Engineer: The binder covers a mostly helical patch of the bacterial histidine biosynthesis bifunctional protein HisIE, along with neighboring strand and loop residues.

The target sequence is: MPTIVIDDRTKQVLMMAYVNEESFNLSLKTRQTWFWSRSRKELWHKGATSGNTQQIVSIDIDCDEDTLLMKVIPAGPACHTGHTSCFYRTILPVANEEE

The starting antibody Fv is: VH: EVKLEESGGGLVQPGGSMKLSCAASGFYFGLVIMDWVRQSPEKGLEWVAEIRAKRFGGAIHYAESVKGRFTVSRDDSKSSVYLQMNSLRAEDTGIYYCSGILWQYWGQGTLVTVSA VL: QVVLTQSPGIMSASPGEKVTITCSASSSLDDVYWFQQKPGTSPKLWIYSTSKLMSGVPARFRGSGSGTSYSLTISRMEAEDAATYYCQQYDSYPLTFGGGTKLEIK

Co-folded model of the target and the binder:
């Protein structure tokens, strides 16, 4: 189940990942984001090693009931690269930006 | 505001049957784990049954003391969970609570009395 | 099945006293939950994931422990803390609660 994570205070989209039943319920249980790595077939506690955990404020579901939105208070950067957001590379920039 | 409201309790004779209902409001019910917990002076809090979200397979678990006699079910369109209790015994007497979102919300409880 | 043994079963404390309630498990657990229940009311989740306070729980409460030994501590007892406290495990089915500790104010 795809899951979008946003910063509850800034409203910035931080990252996207997937949950299964176990990771979703661990997220509810701990109030921290837990994901399921489909490629590694394992649970993933975001920030468990780095300390960059994400405290869950709320969880919403979309209109088609197939995607979650988690609003969080991040303890640090969401991206392992050190960026606040994993969405830091631009393909199409905002129109009319000139030097 | 989240609300859970149990109903259906009352007096029943040993060997009888009873169906409890729990109506939920104030949250999206369809992904939430729901549990039944009972309480008596002799045993304190005792977990009875759990039903998981249908989207994740809908797994159901029972306490050993109620297996084969109790059936938990859910109706997501009505935001409700049910507990069908058959072959009731005196030791099933107690206050029955429903609880959701991994213990974060509890109803007020409904009293079940099994007495000859 | 994991048996949770709470100690003491009943205790009294004066205002300002430190209170410690213990929960011992028959096998190693990852986490324990604590519930507060006052007479005539439903249990309330009080501490989750061993040490994390639910919203609205006073900072004088502390949860700690690992493995088979867990505790709930109140640094300074207040009259409103008089209640029954239960520990609970969700590591394995069947889910189990401790027998409870009734905490009274002197």
């Amino acid at each position: 189940m795809p899951t979008i994570v946003i910063d509850d205070r800034t409203k910035q989209v931080l990252m996207m990942a997937y949950v299964n039943e176990e990771s979703f319920n661990l997220s509810l249980k701990t109030r921290q984001t837990w994901f399921w790595s489909r490629s590694r077939k394992e649970l993933w506690h975001k920030g468990a090693t780095s300390g960059n955990t994400q405290q869950i404020v709320s969880i919403d579901i979309d209109c088609d009931e197939d995607t979650l939105l988690m609003k969080v208070i991040p303890a640090g950067p969401a991206c392992h690269t050190g960026h606040t957001s994993c969405f830091y590379r631009t393909i199409l920039p905002v129109a009319n930006e000139e030097e | 505001e989240v609300k859970l409201e149990e109903s259906g309790g009352g007096l029943v004779q040993p060997g009888g049957s009873m169906k409890l209902s729990c109506a939920a409001s104030g949250f999206y019910f369809g992904l939430v784990i729901m549990d039944w917990v009972r309480q008596s002076p002799e045993k304190g809090l005792e977990w009875v049954a759990e039903i998981r979200a249908k989207r994740f397979g809908g797994a159901i678990h029972y306490a050993e003391s109620v297996k084969g006699r109790f059936t938990v079910s859910r109706d997501d369109s009505k935001s409700s969970v049910y507990l069908q209790m058959n072959s009731l015994r005196a030791e099933d007497t107690g206050i029955y609570y429903c609880s959701g979102i991994l213990w974060q919300y509890w109803g007020q409880g409904t009293l079940v009395t099994v007495s000859a | 099945q994991v048996v949770l043994t709470q100690s003491p079963g009943i205790m009294s404390a004066s205002p300002g006293e430190k209170v410690t309630i213990t929960c011992s498990a028959s096998s190693s657990l990852d986490d324990v939950y604590w519930f507060q229940q006052k007479p005539g009311t439903s249990p309330k989740l009080w501490i989750y994931s061993t040490s994390k306070l639910m919203s609205g729980v006073p900072a004088r409460f502390r949860g700690s422990g690992s493995g088979t030994s867990y505790s709930l501590t109140i640094s300074r007892m207040e009259a409103e803390d008089a209640a029954t406290y239960y520990c609970q495990q969700y590591d394995s089915y069947p889910l189990t609660f401790g027998g409870g500790t009734k905490l009274e104010i002197k």

Where do they meet?

Analyst: With each chain numbered sequentially, the heavy-chain loops cover the target's hydrophobic Met1, Phe24, Leu28 and Ile61, and polar residues including Glu21, Asn25 and Glu65. Light-chain tyrosines rest against target Lys29, Thr30 and Arg31. All structures and outcomes here are computed, with no experiment behind them.

Engineer: Call the best design so far the template. What does heavy-chain Tyr28Phe + Arg55Ser do to it?

Analyst: The pair is predicted to weaken binding. In the template, heavy-chain Tyr28 lies against target Ile61 and hydrogen-bonds to Glu65, while heavy-chain Arg55 touches target Met1 and Asp66 and bonds to the Glu65 backbone. The variant has no reliable pose, so neither mutation can be singled out.

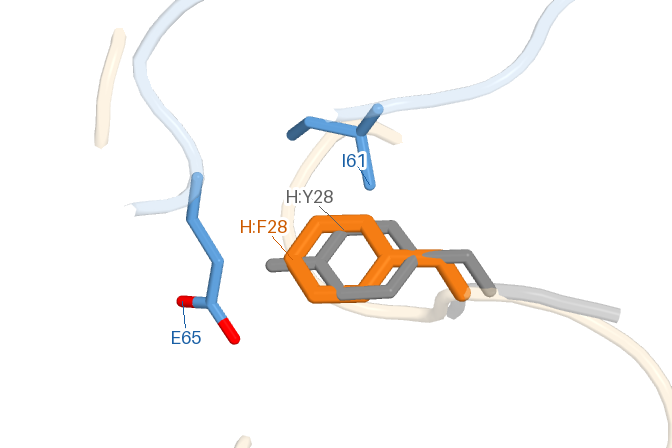
Heavy-chain Tyr28Phe, with the old side chain gray, the new one orange, and target Ile61 and Glu65 blue. Throughout, dashed lines are the polar contacts of just the one model drawn; only those that persist from model to model count as bonds in the text.

Engineer: What about heavy-chain Tyr28Arg?

Analyst: It is predicted to destabilize the complex greatly. Arginine could in principle pair with target Glu65, but no dependable structure emerges to show what replaces the ring's contacts.

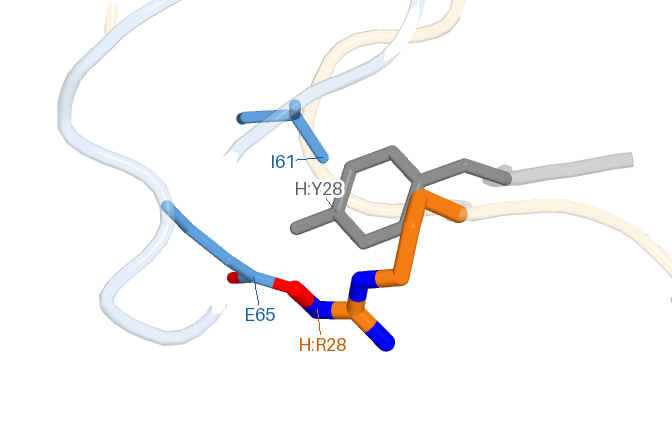
Heavy-chain Tyr28Arg beside target Ile61 and Glu65.

Engineer: And light-chain Tyr90Asp, in CDR-L3?

Analyst: This is predicted to strengthen binding. The tyrosine only grazes target Lys29, whereas aspartate forms a salt bridge with it. A negative charge probably serves that lysine better than a loosely placed ring. This design becomes the template.

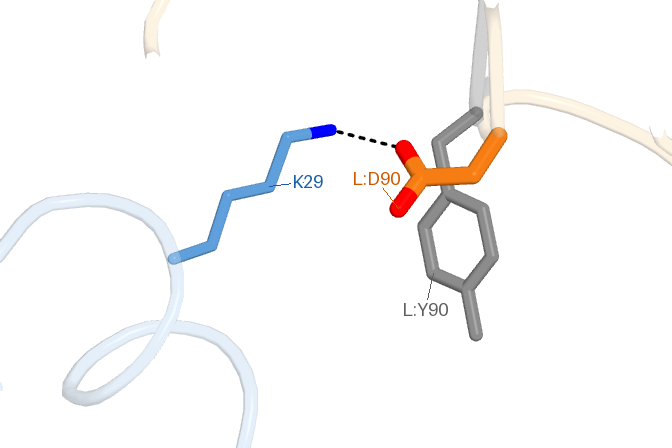
Light-chain Tyr90Asp beside target Lys29.

Engineer: How does heavy-chain Arg52His fare in CDR-H2?

Analyst: Predicted binding is about the same, so the template stays. Arginine's salt bridge to target Glu21 gives way to a hydrogen bond from histidine, which still lies against the glutamate. One polar contact seems able to replace the other.

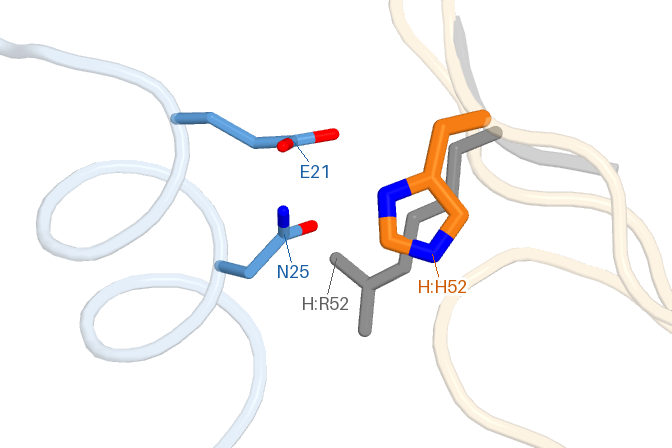
Heavy-chain Arg52His with target Glu21 and Asn25.

Engineer: In the same loop, what about heavy-chain Phe56His?

Analyst: The complex is predicted to be about as stable, and the mutation is not kept. Phenylalanine covers target Asn20, Glu21 and Phe24. Histidine retains only Glu21, and heavy-chain Leu31 also loses touch with target Ile61. The contacts do not explain why these losses cost so little.

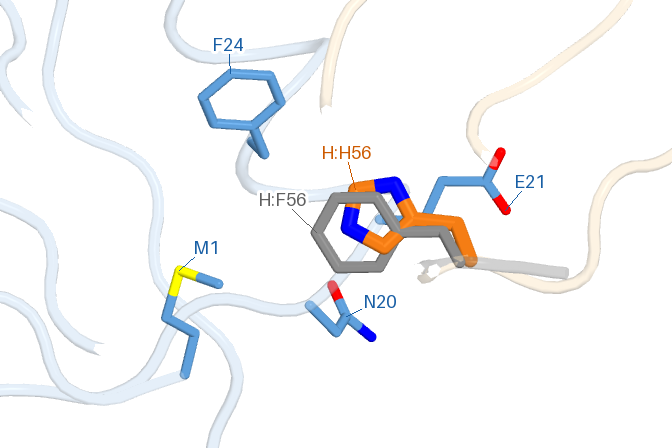
Heavy-chain Phe56His among target Met1, Asn20, Glu21 and Phe24.

Engineer: What comes of heavy-chain Arg55Phe + light-chain Lys52Leu?

Analyst: Together they leave predicted binding essentially unchanged, and the template stands. Heavy-chain Phe55 still rests on target Met1 but lacks arginine's hydrogen bond to the Glu65 backbone, which suggests that bond is dispensable. Light-chain position 52 is peripheral: lysine brushes target Thr30 and Gln32, and leucine only Thr30.

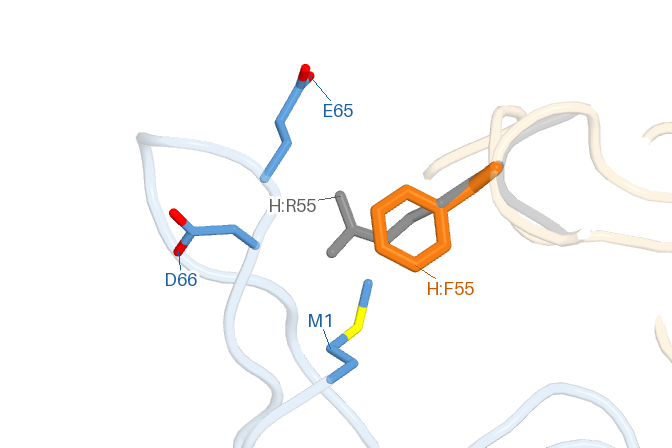
Heavy-chain Arg55Phe near target Met1, Glu65 and Asp66.

Engineer: And heavy-chain Leu31Val, in CDR-H1?

Analyst: That is predicted to destabilize the complex. Leucine spans the target's hydrophobic cluster of Met1, Phe24 and Ile61, while valine reaches only Phe24. Both are nonpolar, so the likely problem is valine's shorter reach.

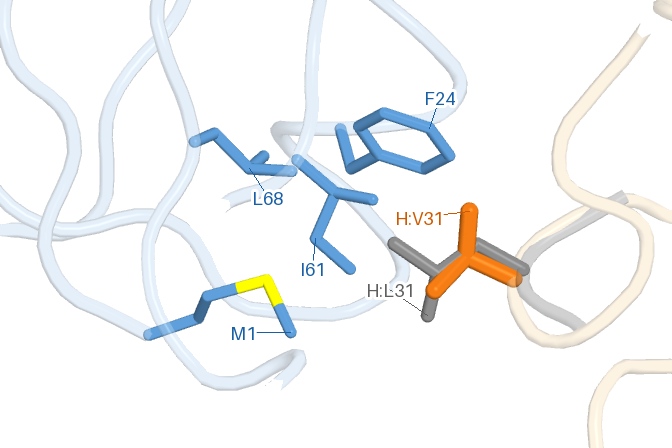
Heavy-chain Leu31Val facing target Met1, Phe24, Ile61 and Leu68.

Engineer: What does heavy-chain Tyr28Phe do alone?

Analyst: It has little effect on predicted binding, and tyrosine stays. Phenylalanine keeps the packing against target Ile61 and Glu65 without the hydrogen bond, so the ring appears to matter more than the hydroxyl. That casts suspicion on heavy-chain Arg55Ser in the earlier pair, although the template has since changed.

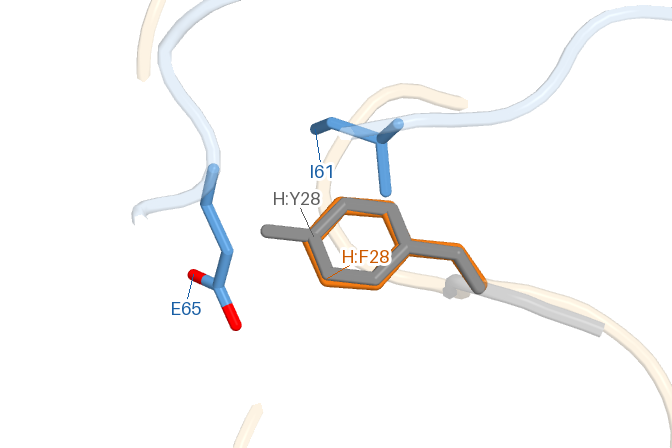
Heavy-chain Tyr28Phe next to target Ile61 and Glu65.

Engineer: How about heavy-chain Arg55Leu + light-chain Ser49Lys?

Analyst: This design is predicted to weaken binding sharply. In the template, heavy-chain Arg55 bonds to the backbone of target Glu65, and light-chain Ser49 to that of target Lys29. A new lysine might crowd or repel Lys29, but the pose is too uncertain to tell, and either mutation could be responsible.

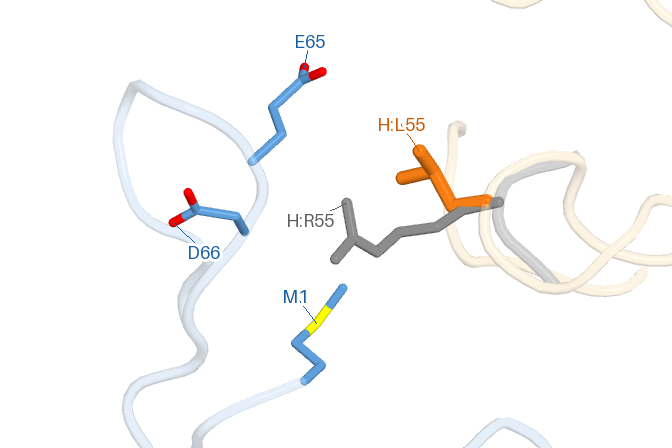
Heavy-chain Arg55Leu near target Met1, Glu65 and Asp66.

Engineer: Moving to CDR-H3, what about heavy-chain Leu102Gln?

Analyst: Glutamine is predicted to stabilize the complex. It preserves leucine's packing against target Leu28 and Lys29 and adds a hydrogen bond to Asn25. Its methylenes and terminal amide plausibly suit this partly polar stretch of helix. The mutation joins light-chain Tyr90Asp in the template.

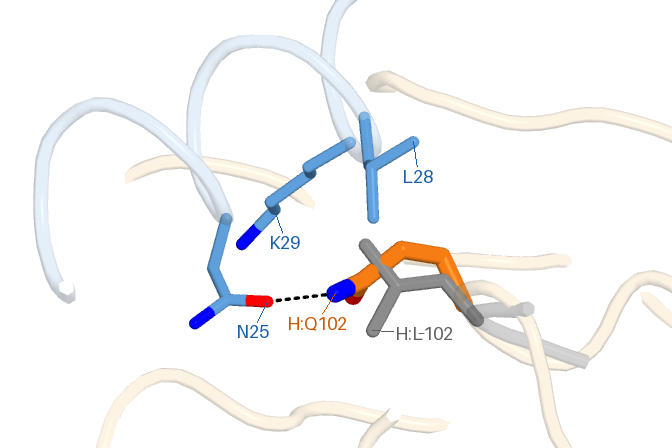
Heavy-chain Leu102Gln with target Asn25, Leu28 and Lys29.

Engineer: On this template, what does heavy-chain Tyr28Arg do?

Analyst: It is predicted to weaken binding. This time arginine has a modelled position, touching target Ile61 and forming a salt bridge with Glu65. The charge pair apparently does not make up for the ring that lies against both residues.

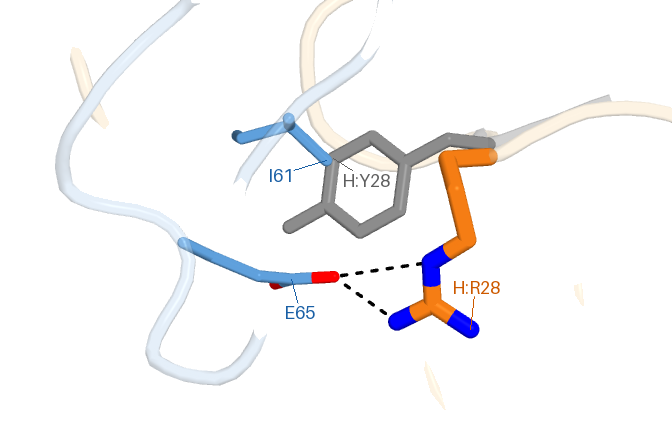
Heavy-chain Tyr28Arg with target Ile61 and Glu65.

Engineer: And heavy-chain Tyr28Ile?

Analyst: A large destabilization is predicted. Isoleucine keeps contact with target Ile61 but loses both the packing and the hydrogen bond at Glu65. A short, branched side chain probably cannot cover the same surface as a flat ring.

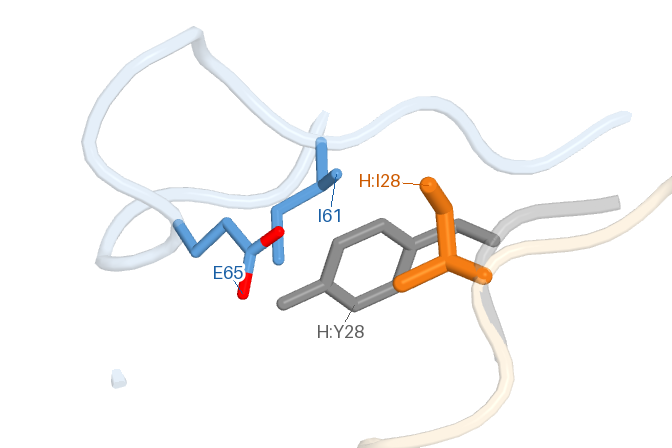
Heavy-chain Tyr28Ile beside target Ile61 and Glu65.

Engineer: What about the framework mutation light-chain Tyr48Trp?

Analyst: Tryptophan is predicted to weaken binding. Tyrosine rests on target Arg31 in this template, and the larger ring also reaches Lys29 and Thr30. However, heavy-chain Gln102 loses its hydrogen bond to target Asn25, so the added bulk may shift how the Fv sits.

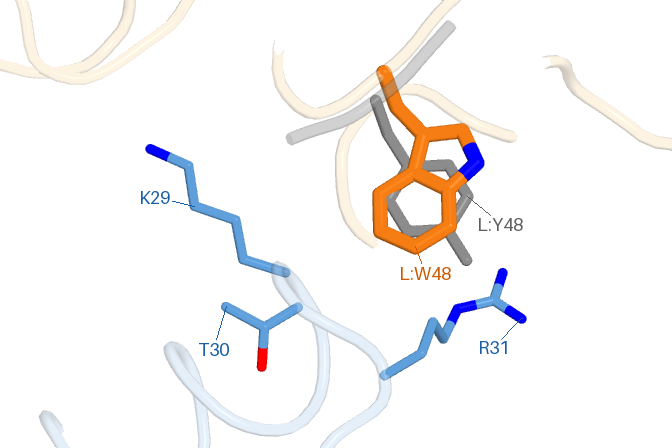
Light-chain Tyr48Trp alongside target Lys29, Thr30 and Arg31.

Engineer: How does heavy-chain Tyr28Phe behave with heavy-chain Gln102 in place?

Analyst: Predicted stability holds about level, and the template is retained. Once again the ring lies against target Ile61 and Glu65, and the missing hydrogen bond has no evident cost.

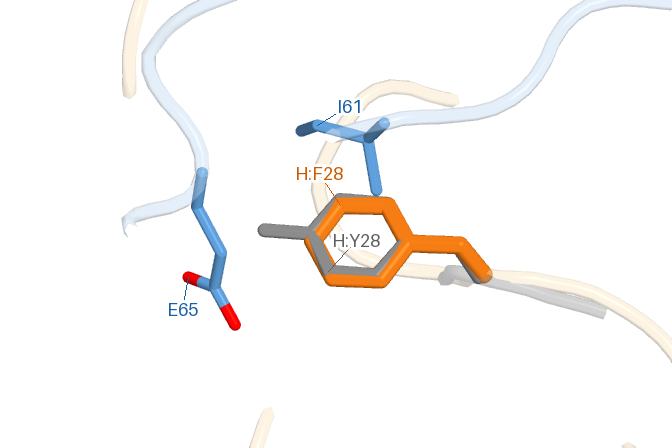
Heavy-chain Tyr28Phe facing target Ile61 and Glu65.

Engineer: Further along CDR-H1, what about heavy-chain Ile33Thr?

Analyst: The mutation is predicted to destabilize the complex. Isoleucine sits against target Asn25, which threonine hardly reaches, and the bond from heavy-chain Gln102 to Asn25 disappears. The isoleucine may help hold that asparagine in position for its partner.

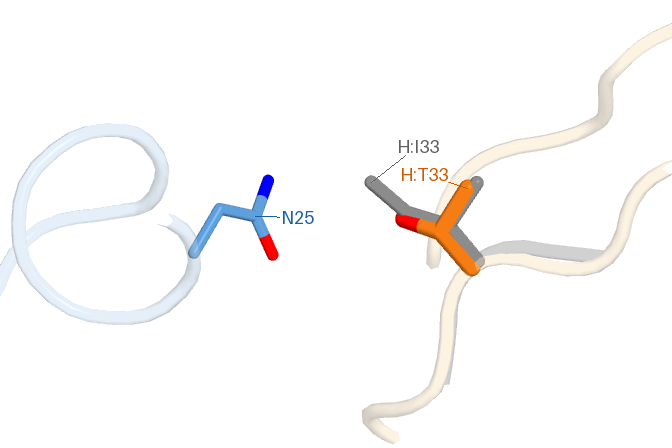
Heavy-chain Ile33Thr beside target Asn25.

Engineer: And heavy-chain Arg52Gln?

Analyst: Binding is predicted to weaken. The salt bridge to target Glu21 is lost, and glutamine makes only glancing contact. Since histidine is tolerated here, the need seems to be a direct polar contact with Glu21, whether charged or not.

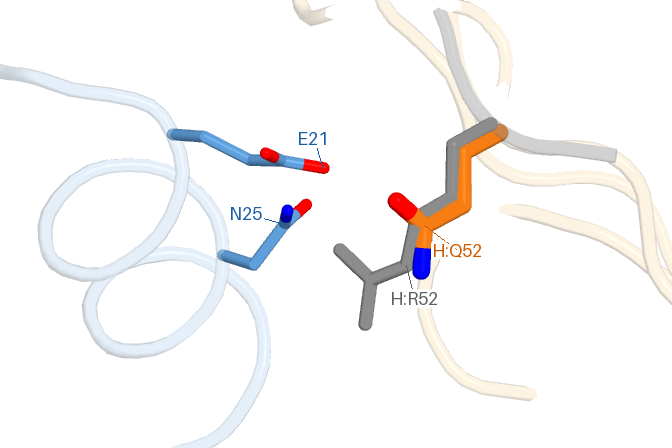
Heavy-chain Arg52Gln with target Glu21 and Asn25.

Engineer: What does heavy-chain Gly57Ser + light-chain Met54Asn do?

Analyst: The pair is predicted to strengthen binding and enters the template. Heavy-chain Gly57 has no consistent target contact, while serine hydrogen-bonds to target Glu21 through both backbone and side chain. In CDR-L2, light-chain Met54 only skims target Arg31, while asparagine hydrogen-bonds to it. Meanwhile, heavy-chain Gln104 trades its bond to Arg31 for packing, and heavy-chain Arg55 loses its bond to the target Glu65 backbone. The new polar contacts presumably outweigh these losses, but neither mutation can be credited alone.

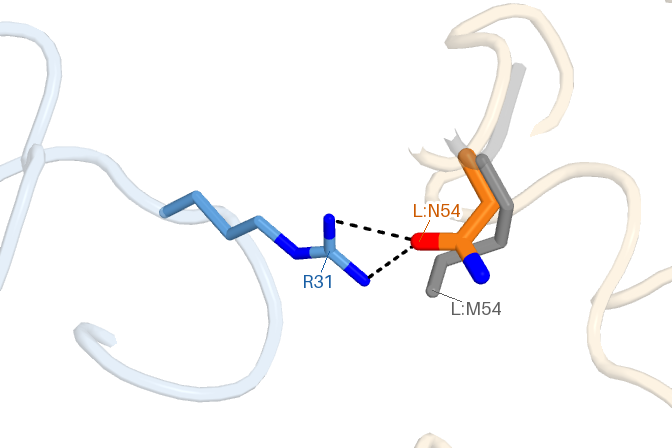
Light-chain Met54Asn beside target Arg31.

Engineer: Which design ranks highest overall?

Analyst: The one carrying heavy-chain Gly57Ser + Leu102Gln and light-chain Met54Asn + Tyr90Asp. It is predicted to bind far more strongly than the start, with a confidently modelled interface.

Its sequence is: VH: EVKLEESGGGLVQPGGSMKLSCAASGFYFGLVIMDWVRQSPEKGLEWVAEIRAKRFSGAIHYAESVKGRFTVSRDDSKSSVYLQMNSLRAEDTGIYYCSGIQWQYWGQGTLVTVSA VL: QVVLTQSPGIMSASPGEKVTITCSASSSLDDVYWFQQKPGTSPKLWIYSTSKLNSGVPARFRGSGSGTSYSLTISRMEAEDAATYYCQQDDSYPLTFGGGTKLEIK

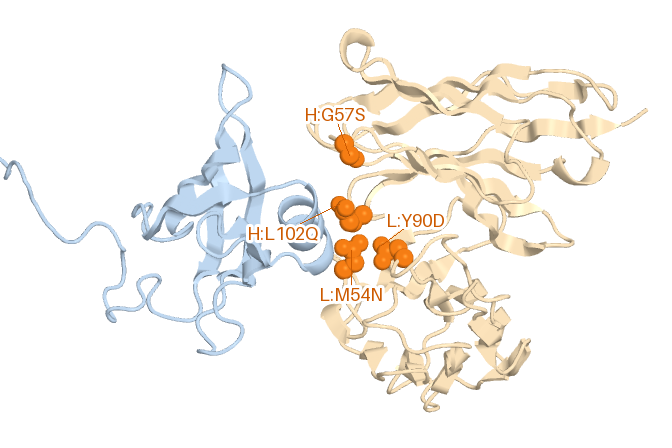
The whole final complex, with the target pale blue, the binder pale orange, and side chains that differ from the start as orange spheres.

Engineer: So what does this target want from a binder?

Analyst: The predictions favor close packing on the hydrophobic patch and matched polar partners along the helix. For packing, that means an aromatic ring at heavy-chain 28, tyrosine or phenylalanine, against target Ile61 and Glu65. It also means leucine's reach at heavy-chain 31, across target Met1, Phe24 and Ile61.

Around target Lys29 they favor negative charge, with light-chain Asp31, Asp90 and Asp91 all forming salt bridges in the final model. Target Asn25 is suited by glutamine at heavy-chain 102, with heavy-chain Ile33 alongside. Target Glu21 calls for a donor that reaches it, arginine or histidine, at heavy-chain 52. Heavy-chain Ser57 and light-chain Asn54 are favored as a pair, bonding to target Glu21 and Arg31.

The predictions argue against arginine or isoleucine at heavy-chain 28, smaller side chains that lose contact at heavy-chain 31, 33 or 52, and tryptophan at light-chain 48. The paired designs containing heavy-chain Arg55Ser or Arg55Leu also fare poorly, though the cause is unresolved. An added contact seems most useful when the existing packing survives.